Edits to a minibinder against a PTS system protein from Coprobacillus cateniformis

The binder covered a surface of the Coprobacillus cateniformis PTS system protein where strands, loops and helices present a mixture of hydrophobic, polar and charged side chains. The starting design had 72 residues and three helices. All structures and binding effects described here were computed, and none was measured.

Target sequence: MKFFNRKKENENNINIVSPIKGDVLPIEQTPDQLFAGKALGDGVVIKPKHGSLYSPCHGVVEVLFPTKHAIGIRLDNGASLFIHFGLETVRLNGQGFETFVKQGQRIKKGKLLLEVDLDYIRENAADDCVILAISELKDNFTINKNYGVHEVGDDIITIKGK

Starting binder: NLAEALERWRRAFGAYSREAAREARARYPVSEDSLDMLFQQVFARVARRYPELDLEAQQRVFAEISEELIRQ

This is the structural model for those sequences.
């Protein structure tokens, strides 16, 4: 059943799933002007309900921040997907974050990436929002988004090329 | 590797980045996080597009691009 119903993906048709349980909102609602203004890429912001974060995509971990709050994934179409947990979380120096991947590792959709102590983040950071931002996307690709409350693994962004 | 390149970059451009971040945070609702990420993306762009420039010239291009993006 699952195999029969799988969506076909390739470098021209990529489905990004929700990495975390929560409410998926337009990235413009991020309380940070650079993220909200898409200076760091187009995407979504997620208000998380749980601290377990799974890979939203297939790709390669290109950047694993030493502070563990953010991960950059190189997508098969050449674009970059950044997952950024929280605001003012870089200065927590890894506190509240546990990682399960290495820089350079090939990962599949659904791989556990982070365990985050949401209570710690909510007490010690400015915001617990999770930002997904896509950059370096070639001009022949478009992005579509599915806002609302989602479970881990629900389709939330579709990237299509011509 | 990328982590080592970022550390060398932080040492070379750290004073500019701290001052630019302070100025931006005084004027705009931006986090240390988004500024750090912006600076890393701009550095990667400068290193990729202008590999022939020396460090001082790369720093000038980096500063110009970063300031433009912060202002939007």
């Amino acid at each position: 059943m699952k195999f029969f119903n799988r969506k076909k993906e390739n470098e021209n048709n990529i489905n990004i799933v929700s990495p975390i349980k929560g409410d998926v909102l337009p990235i413009e609602q991020t309380p940070d002007q650079l993220f909200a203004g898409k200076a760091l890429g187009d995407g979504v912001v997620i208000k998380p309900k749980h601290g377990s974060l799974y890979s939203p995509c297939h790709g390669v971990v290109e950047v694993l921040f030493p502070t563990k709050h953010a991960i950059g994934i190189r997508l098969d179409n050449g674009a970059s997907l950044f997952i950024h947990f929280g605001l003012e979380t870089v200065r927590l120096n890894g506190q509240g974050f546990e990682t399960f991947v290495k820089q350079g590792q090939r990962i599949k959709k659904g791989k556990l990436l982070l365990e985050v102590d949401l209570d710690y983040i909510r007490e010690n950071a400015a915001d617990d929002c999770v930002i997904l931002a896509i950059s370096e996307l070639k001009d022949n690709f478009t992005i579509n988004k599915n806002y609302g409350v989602h479970e881990v693994g629900d389709d939330i962004i579709t990237i299509k090329g011509k | 590797n990328l982590a080592e390149a970022l550390e060398r970059w932080r040492r070379a451009f750290g004073a500019y980045s701290r001052e630019a971040a302070r100025e931006a945070r005084a004027r705009y609702p931006v986090s240390e996080d988004s500024l750090d990420m912006l600076f890393q993306q701009v550095f990667a762009r400068v290193a990729r597009r202008y590999p022939e420039l020396d460090l001082e010239a790369q720093q000038r291009v980096f500063a110009e691009i970063s300031e433009e993006l912060i202002r939007q």

Target residues are always identified as such, and all others belong to the binder. Each variant was made from, and compared with, the best design so far.

1. Y28H/P29E, in the loop after helix 1, was predicted to strengthen binding greatly. Y28 had only grazed target Q33, whereas H28 rested against target L34, and E29 retained a backbone hydrogen bond to target Q33. The binder shifted, bringing A24 onto target L34 and D36 to target H69 and V90, while R25 left target E88 and the like-charged target R91. This new seating may explain the gain, but neither edit was tested alone. Both were carried forward.

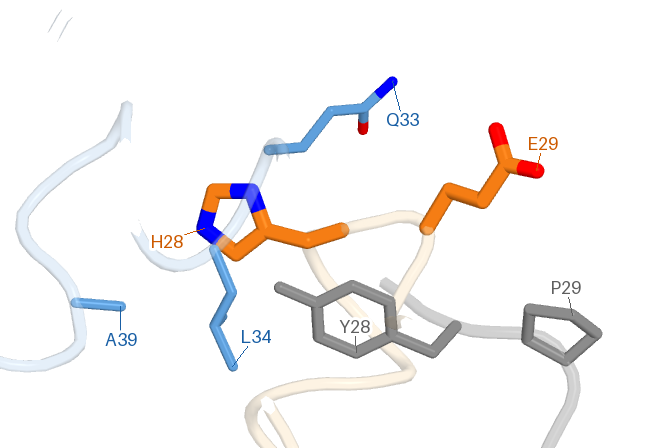
Y28H/P29E beside target Q33, L34 and A39, with the old binder laid onto the new pose, old side chains gray, new ones orange and target residues blue. In every panel, a dashed line is a polar contact in that particular model; the text follows the consensus of the predictions, so the two can differ.

2. V30R, in the same loop, was predicted to destabilize the complex severely. V30 had lain against target L34, and with arginine no reliable binding arrangement emerged. A long, charged side chain probably suited this hydrophobic contact poorly. Valine was retained.

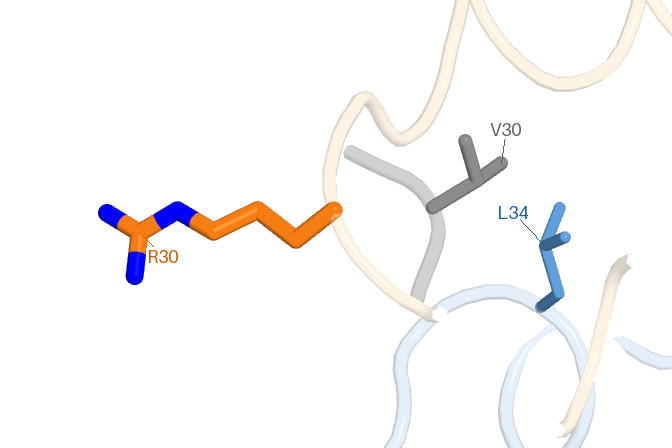
V30R beside target L34.

3. For A44L, in helix 2, the prediction was much weaker binding. Alanine had fitted against target E62, whereas leucine only brushed target E62, V63 and F82. The binder moved, losing the contacts of A24 and D36, which suggests that there was too little room for leucine. The edit was dropped.

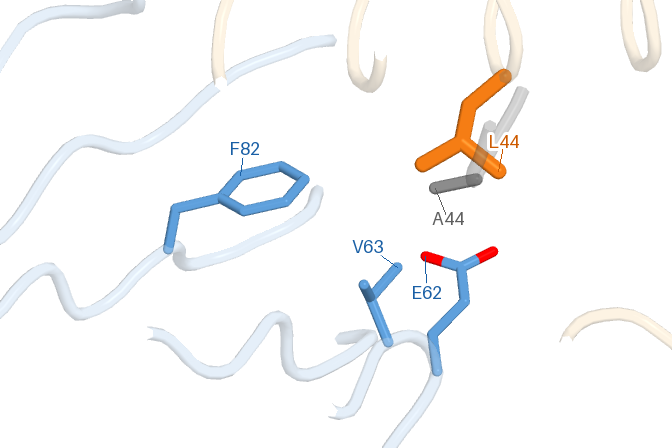
A44L with target E62, V63 and F82.

4. D36N, in helix 2, was predicted to stabilize the complex. Asparagine stayed against target V90 but lacked the aspartate's hydrogen bond to target H69 in this model. Nearby D33 gained hydrogen bonds to target H84 and the backbone of target V90. Removing a negative charge one turn from D33 may have helped that residue settle. This variant became the best design so far.

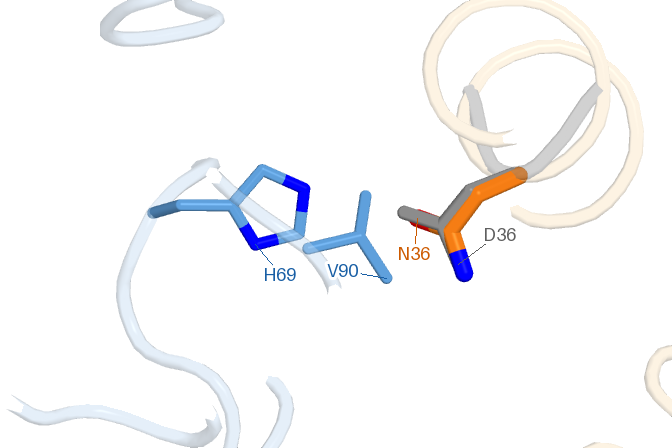
D36N with target H69 and V90.

5. D33N/M37F/L38V, all in helix 2, was predicted to weaken binding greatly. D33 had hydrogen-bonded around target T89, M37 had nestled among target F35, L40, F82 and H84, and L38 had touched target L40. The variant could not be placed with confidence and was discarded. Crowding by a rigid ring at position 37 is plausible, but the edits were not separated.

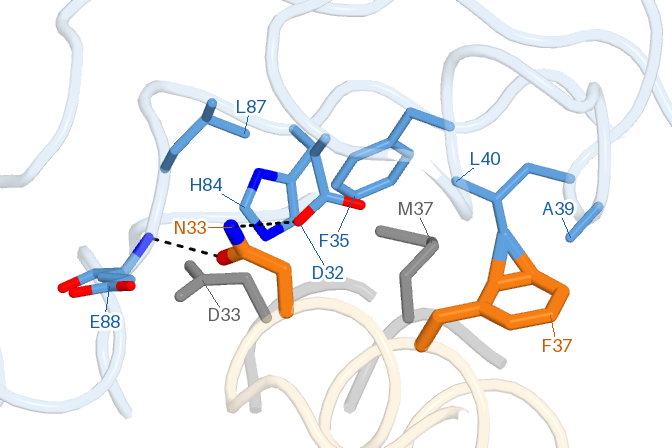
D33N/M37F among target D32, F35, A39, L40, H84, L87 and E88.

6. Q59E/F62Y, in helix 3, was predicted to destabilize the complex. Q59 had leaned on target F65 and hydrogen-bonded to target Q103, but E59 hardly reached either. Y62 preserved the ring contact with target F65, while the distant D33 lost hold of target V90. The contact changes point toward Q59E without clearing F62Y, and neither was kept.

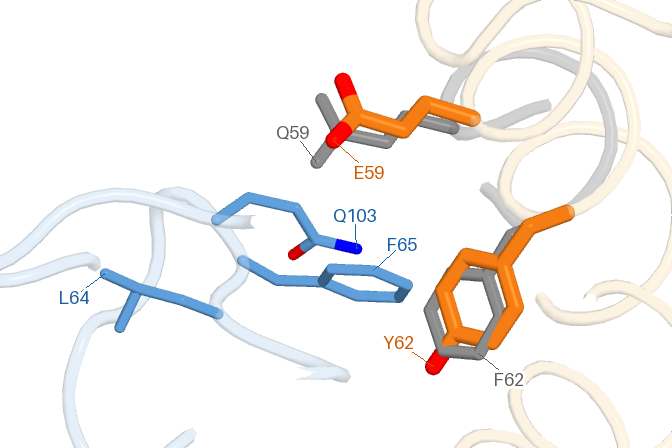
Q59E/F62Y with target L64, F65 and Q103.

7. With H28F/E29D/M37L, spanning the loop and helix 2, predicted binding weakened sharply. F28 lost the histidine's contact with target L34, although D29 still bonded to target Q33. L37 reached target F65 but gave up target H84, and the binder shifted, loosening A24, N36 and L38. Branched leucine may have fitted less well than flexible methionine, though H28F could equally have been responsible. The variant was set aside.

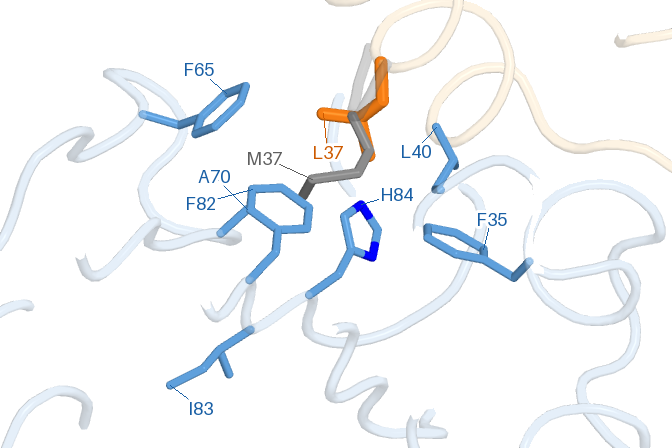
M37L among target F35, L40, F65, A70, F82, I83 and H84.

8. A24V/E29D, in helix 1 and the loop, was predicted to leave binding essentially unchanged. Valine touched target L34 as alanine had, and D29 kept the backbone hydrogen bond to target Q33 while losing the packing against it. These conservative edits appeared to be tolerated together, but were not carried forward.

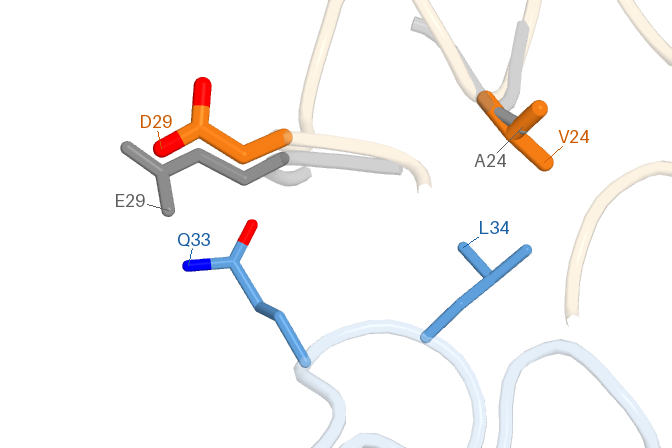
A24V/E29D beside target Q33 and L34.

9. E32W/Q41F, in helix 2, was predicted to destabilize the complex greatly. E32 had only skimmed target V90 and R91, whereas Q41 had contacted target L40 and F82 and hydrogen-bonded to the backbone of target L40. Phenylalanine's side chain cannot form that bond, and either new ring might have crowded the interface. No dependable model of the complex was obtained, and both edits were dropped.

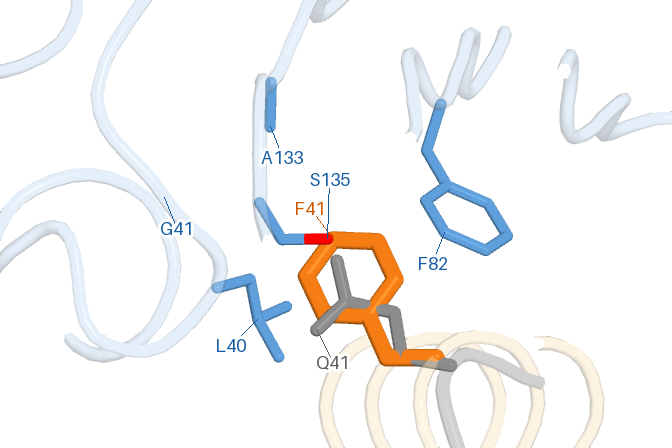
Q41F with target L40, G41, F82, A133 and S135.

10. S31T/Q40F/I70L, in the loop, helix 2 and helix 3 respectively, was predicted to weaken binding. T31 kept the hydrogen bond to target D32, and position 70 had no stable target contact before or after. F40 added target H69 and A70 to the glutamine's contacts with target V63 and F65, but D33 lost its bonds to target H84 and V90. The ring may have gained packing at the expense of neighboring polar contacts. None of the edits was kept.

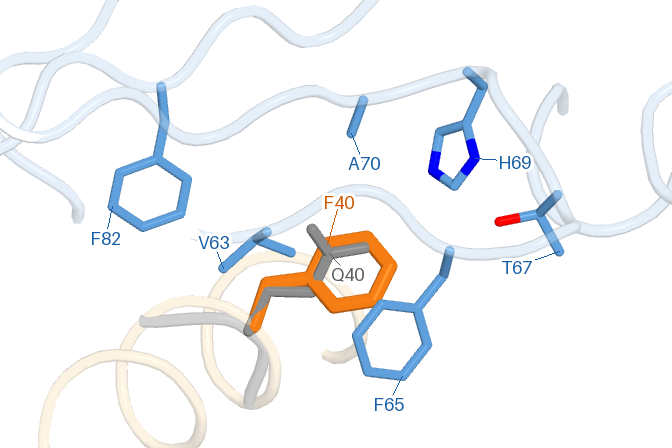
Q40F among target V63, F65, T67, H69, A70 and F82.

11. R48G, in helix 2, brought a large predicted weakening of binding. Arginine had formed a salt bridge with target E62, hydrogen-bonded to target S80 and the backbone of target G78, and lain against target R74 despite their like charges. Glycine supplied none of this and may also have loosened the helix. Arginine was retained.

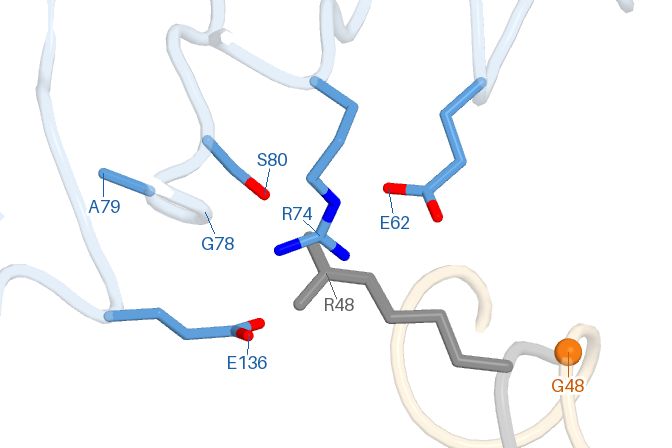
R48G with target E62, R74, G78, A79, S80 and E136.

12. A15E/D33G/L55N, with one edit in each helix, was predicted to strengthen binding. Position 15 remained outside the interface, and N55 touched target Q103 as leucine had. G33 replaced the aspartate's network with target H84, E88, T89 and V90 by a backbone hydrogen bond to target E88. S31 also bonded to target E88, and F43 reached target V63. Glycine may have spared the cost of burying a carboxylate beside an acidic target residue, although its contribution was not isolated. All three edits were carried forward.

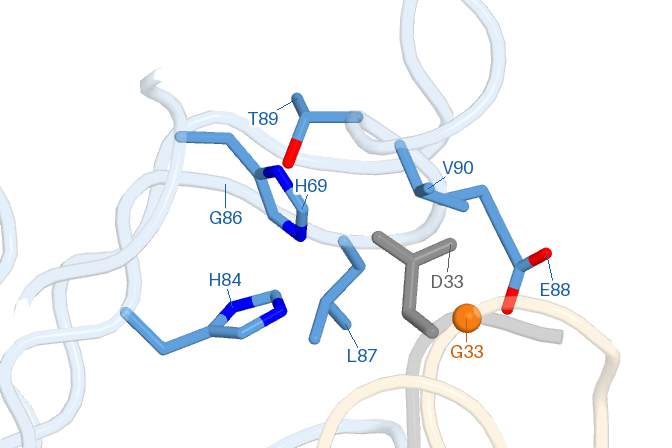
D33G among target H69, H84, G86, L87, E88, T89 and V90.

13. E29R, in the loop, was predicted to destabilize the complex substantially. Arginine scarcely met target Q33, losing the glutamate's packing and backbone hydrogen bond, and G33 lost its bond to target E88. Since aspartate had been tolerated in variant 8, the reversed charge or greater length may have unsettled the loop. Glutamate stayed.

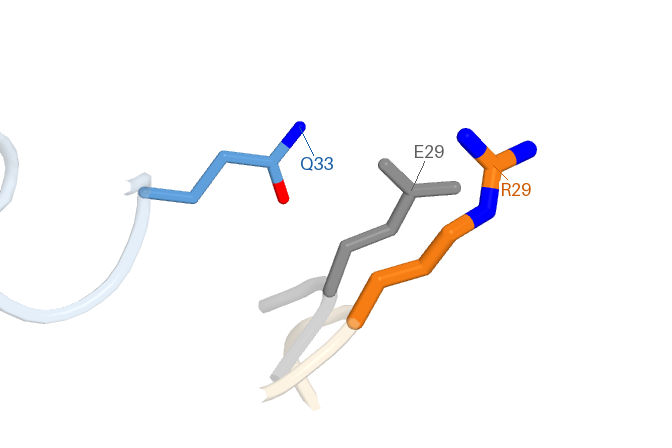
E29R beside target Q33.

14. For E29N/E32F/Q41M, in the loop and helix 2, much weaker binding was predicted. N29 kept the backbone bond to target Q33 but not the packing, and F32 touched target V90 as well as target R91. M41 still contacted target L40 and F82 but lost the hydrogen bond to the target backbone. Together with variant 9, this hints that the glutamine amide mattered, although both variants also put an aromatic residue at position 32. The edits were discarded.

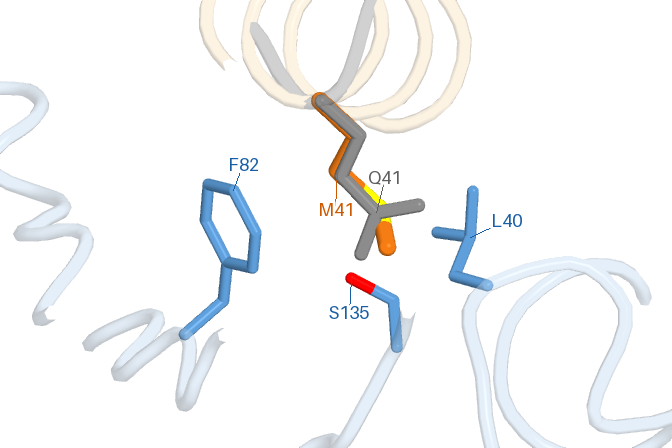
Q41M with target L40, F82 and S135.

15. F62D, in helix 3, was predicted to weaken binding severely. Phenylalanine had rested on target F65, whereas aspartate made no lasting target contact. Hydrogen bonds from G33 to target E88 and from N36 to target H69, both present in the best design so far, also disappeared. A short, charged side chain presumably could not replace the aromatic packing, and F62 was retained.

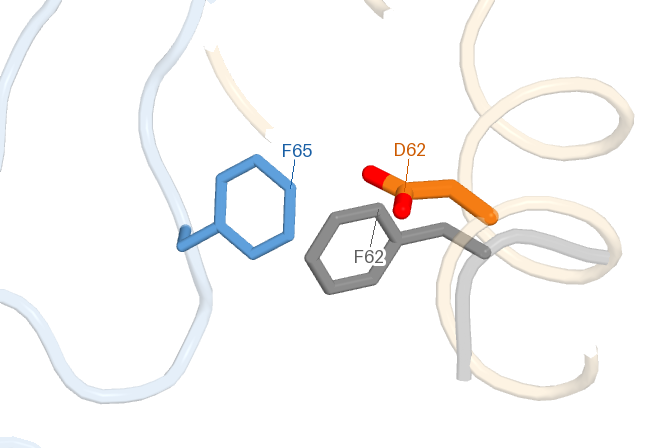
F62D beside target F65.

16. R45M, in helix 2, was predicted to destabilize the complex greatly. The salt bridge to target E136 vanished, and methionine found no stable partner. A new salt bridge between E32 and target R91 evidently did not compensate, suggesting that the positive charge at position 45 was important. The edit was dropped.

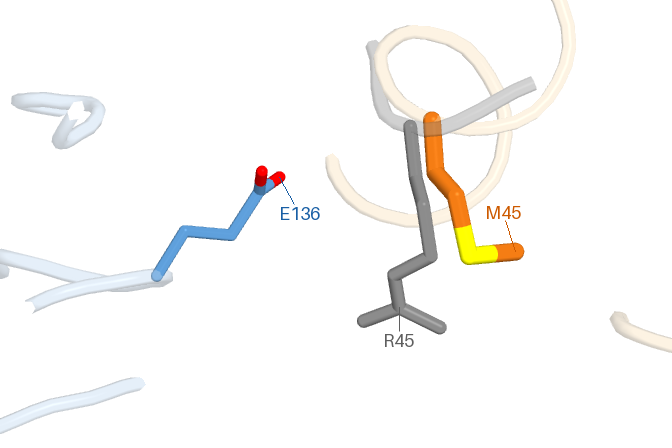
R45M beside target E136.

The best design overall was variant 12, which carried A15E/Y28H/P29E/D33G/D36N/L55N. Its interface was modelled with confidence, and it was predicted to bind far more strongly than the starting design.

Final binder: NLAEALERWRRAFGEYSREAAREARARHEVSEGSLNMLFQQVFARVARRYPELDNEAQQRVFAEISEELIRQ

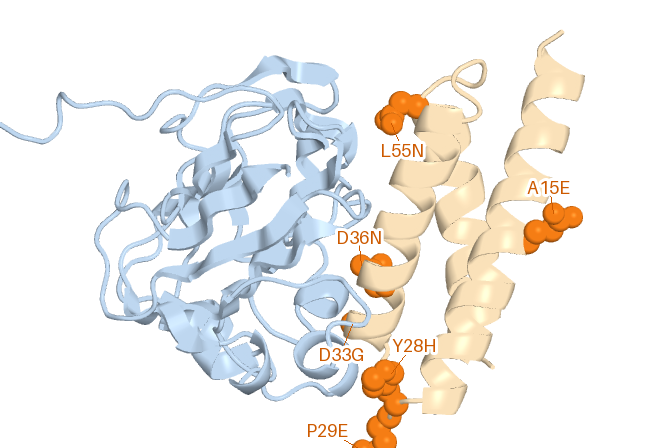
The final complex, with the target pale blue, the binder pale orange and side chains that differ from the start as orange spheres.

Against this target, the predictions favored a helix 2 that combined hydrophobic packing with specific polar contacts. Flexible M37 sat among target F35, L40 and F82, and the Q41 amide bonded to the backbone of target L40, although both were edited only alongside other positions. Single edits supported neutral asparagine at 36, small alanine at 44, and arginines at 45 and 48 facing target E136 and E62. On the flanks, they supported aromatic F62 against target F65, hydrophobic V30 near target L34, and glutamate over arginine at 29 beside target Q33. H28 and G33 were favored as parts of combined edits. The predictions disfavored charge at the hydrophobic positions 30 and 62, extra bulk at 44, and the loss of either R45 or R48. Every variant that added an aromatic ring to helix 2 was also predicted to bind more weakly, though each carried other edits too.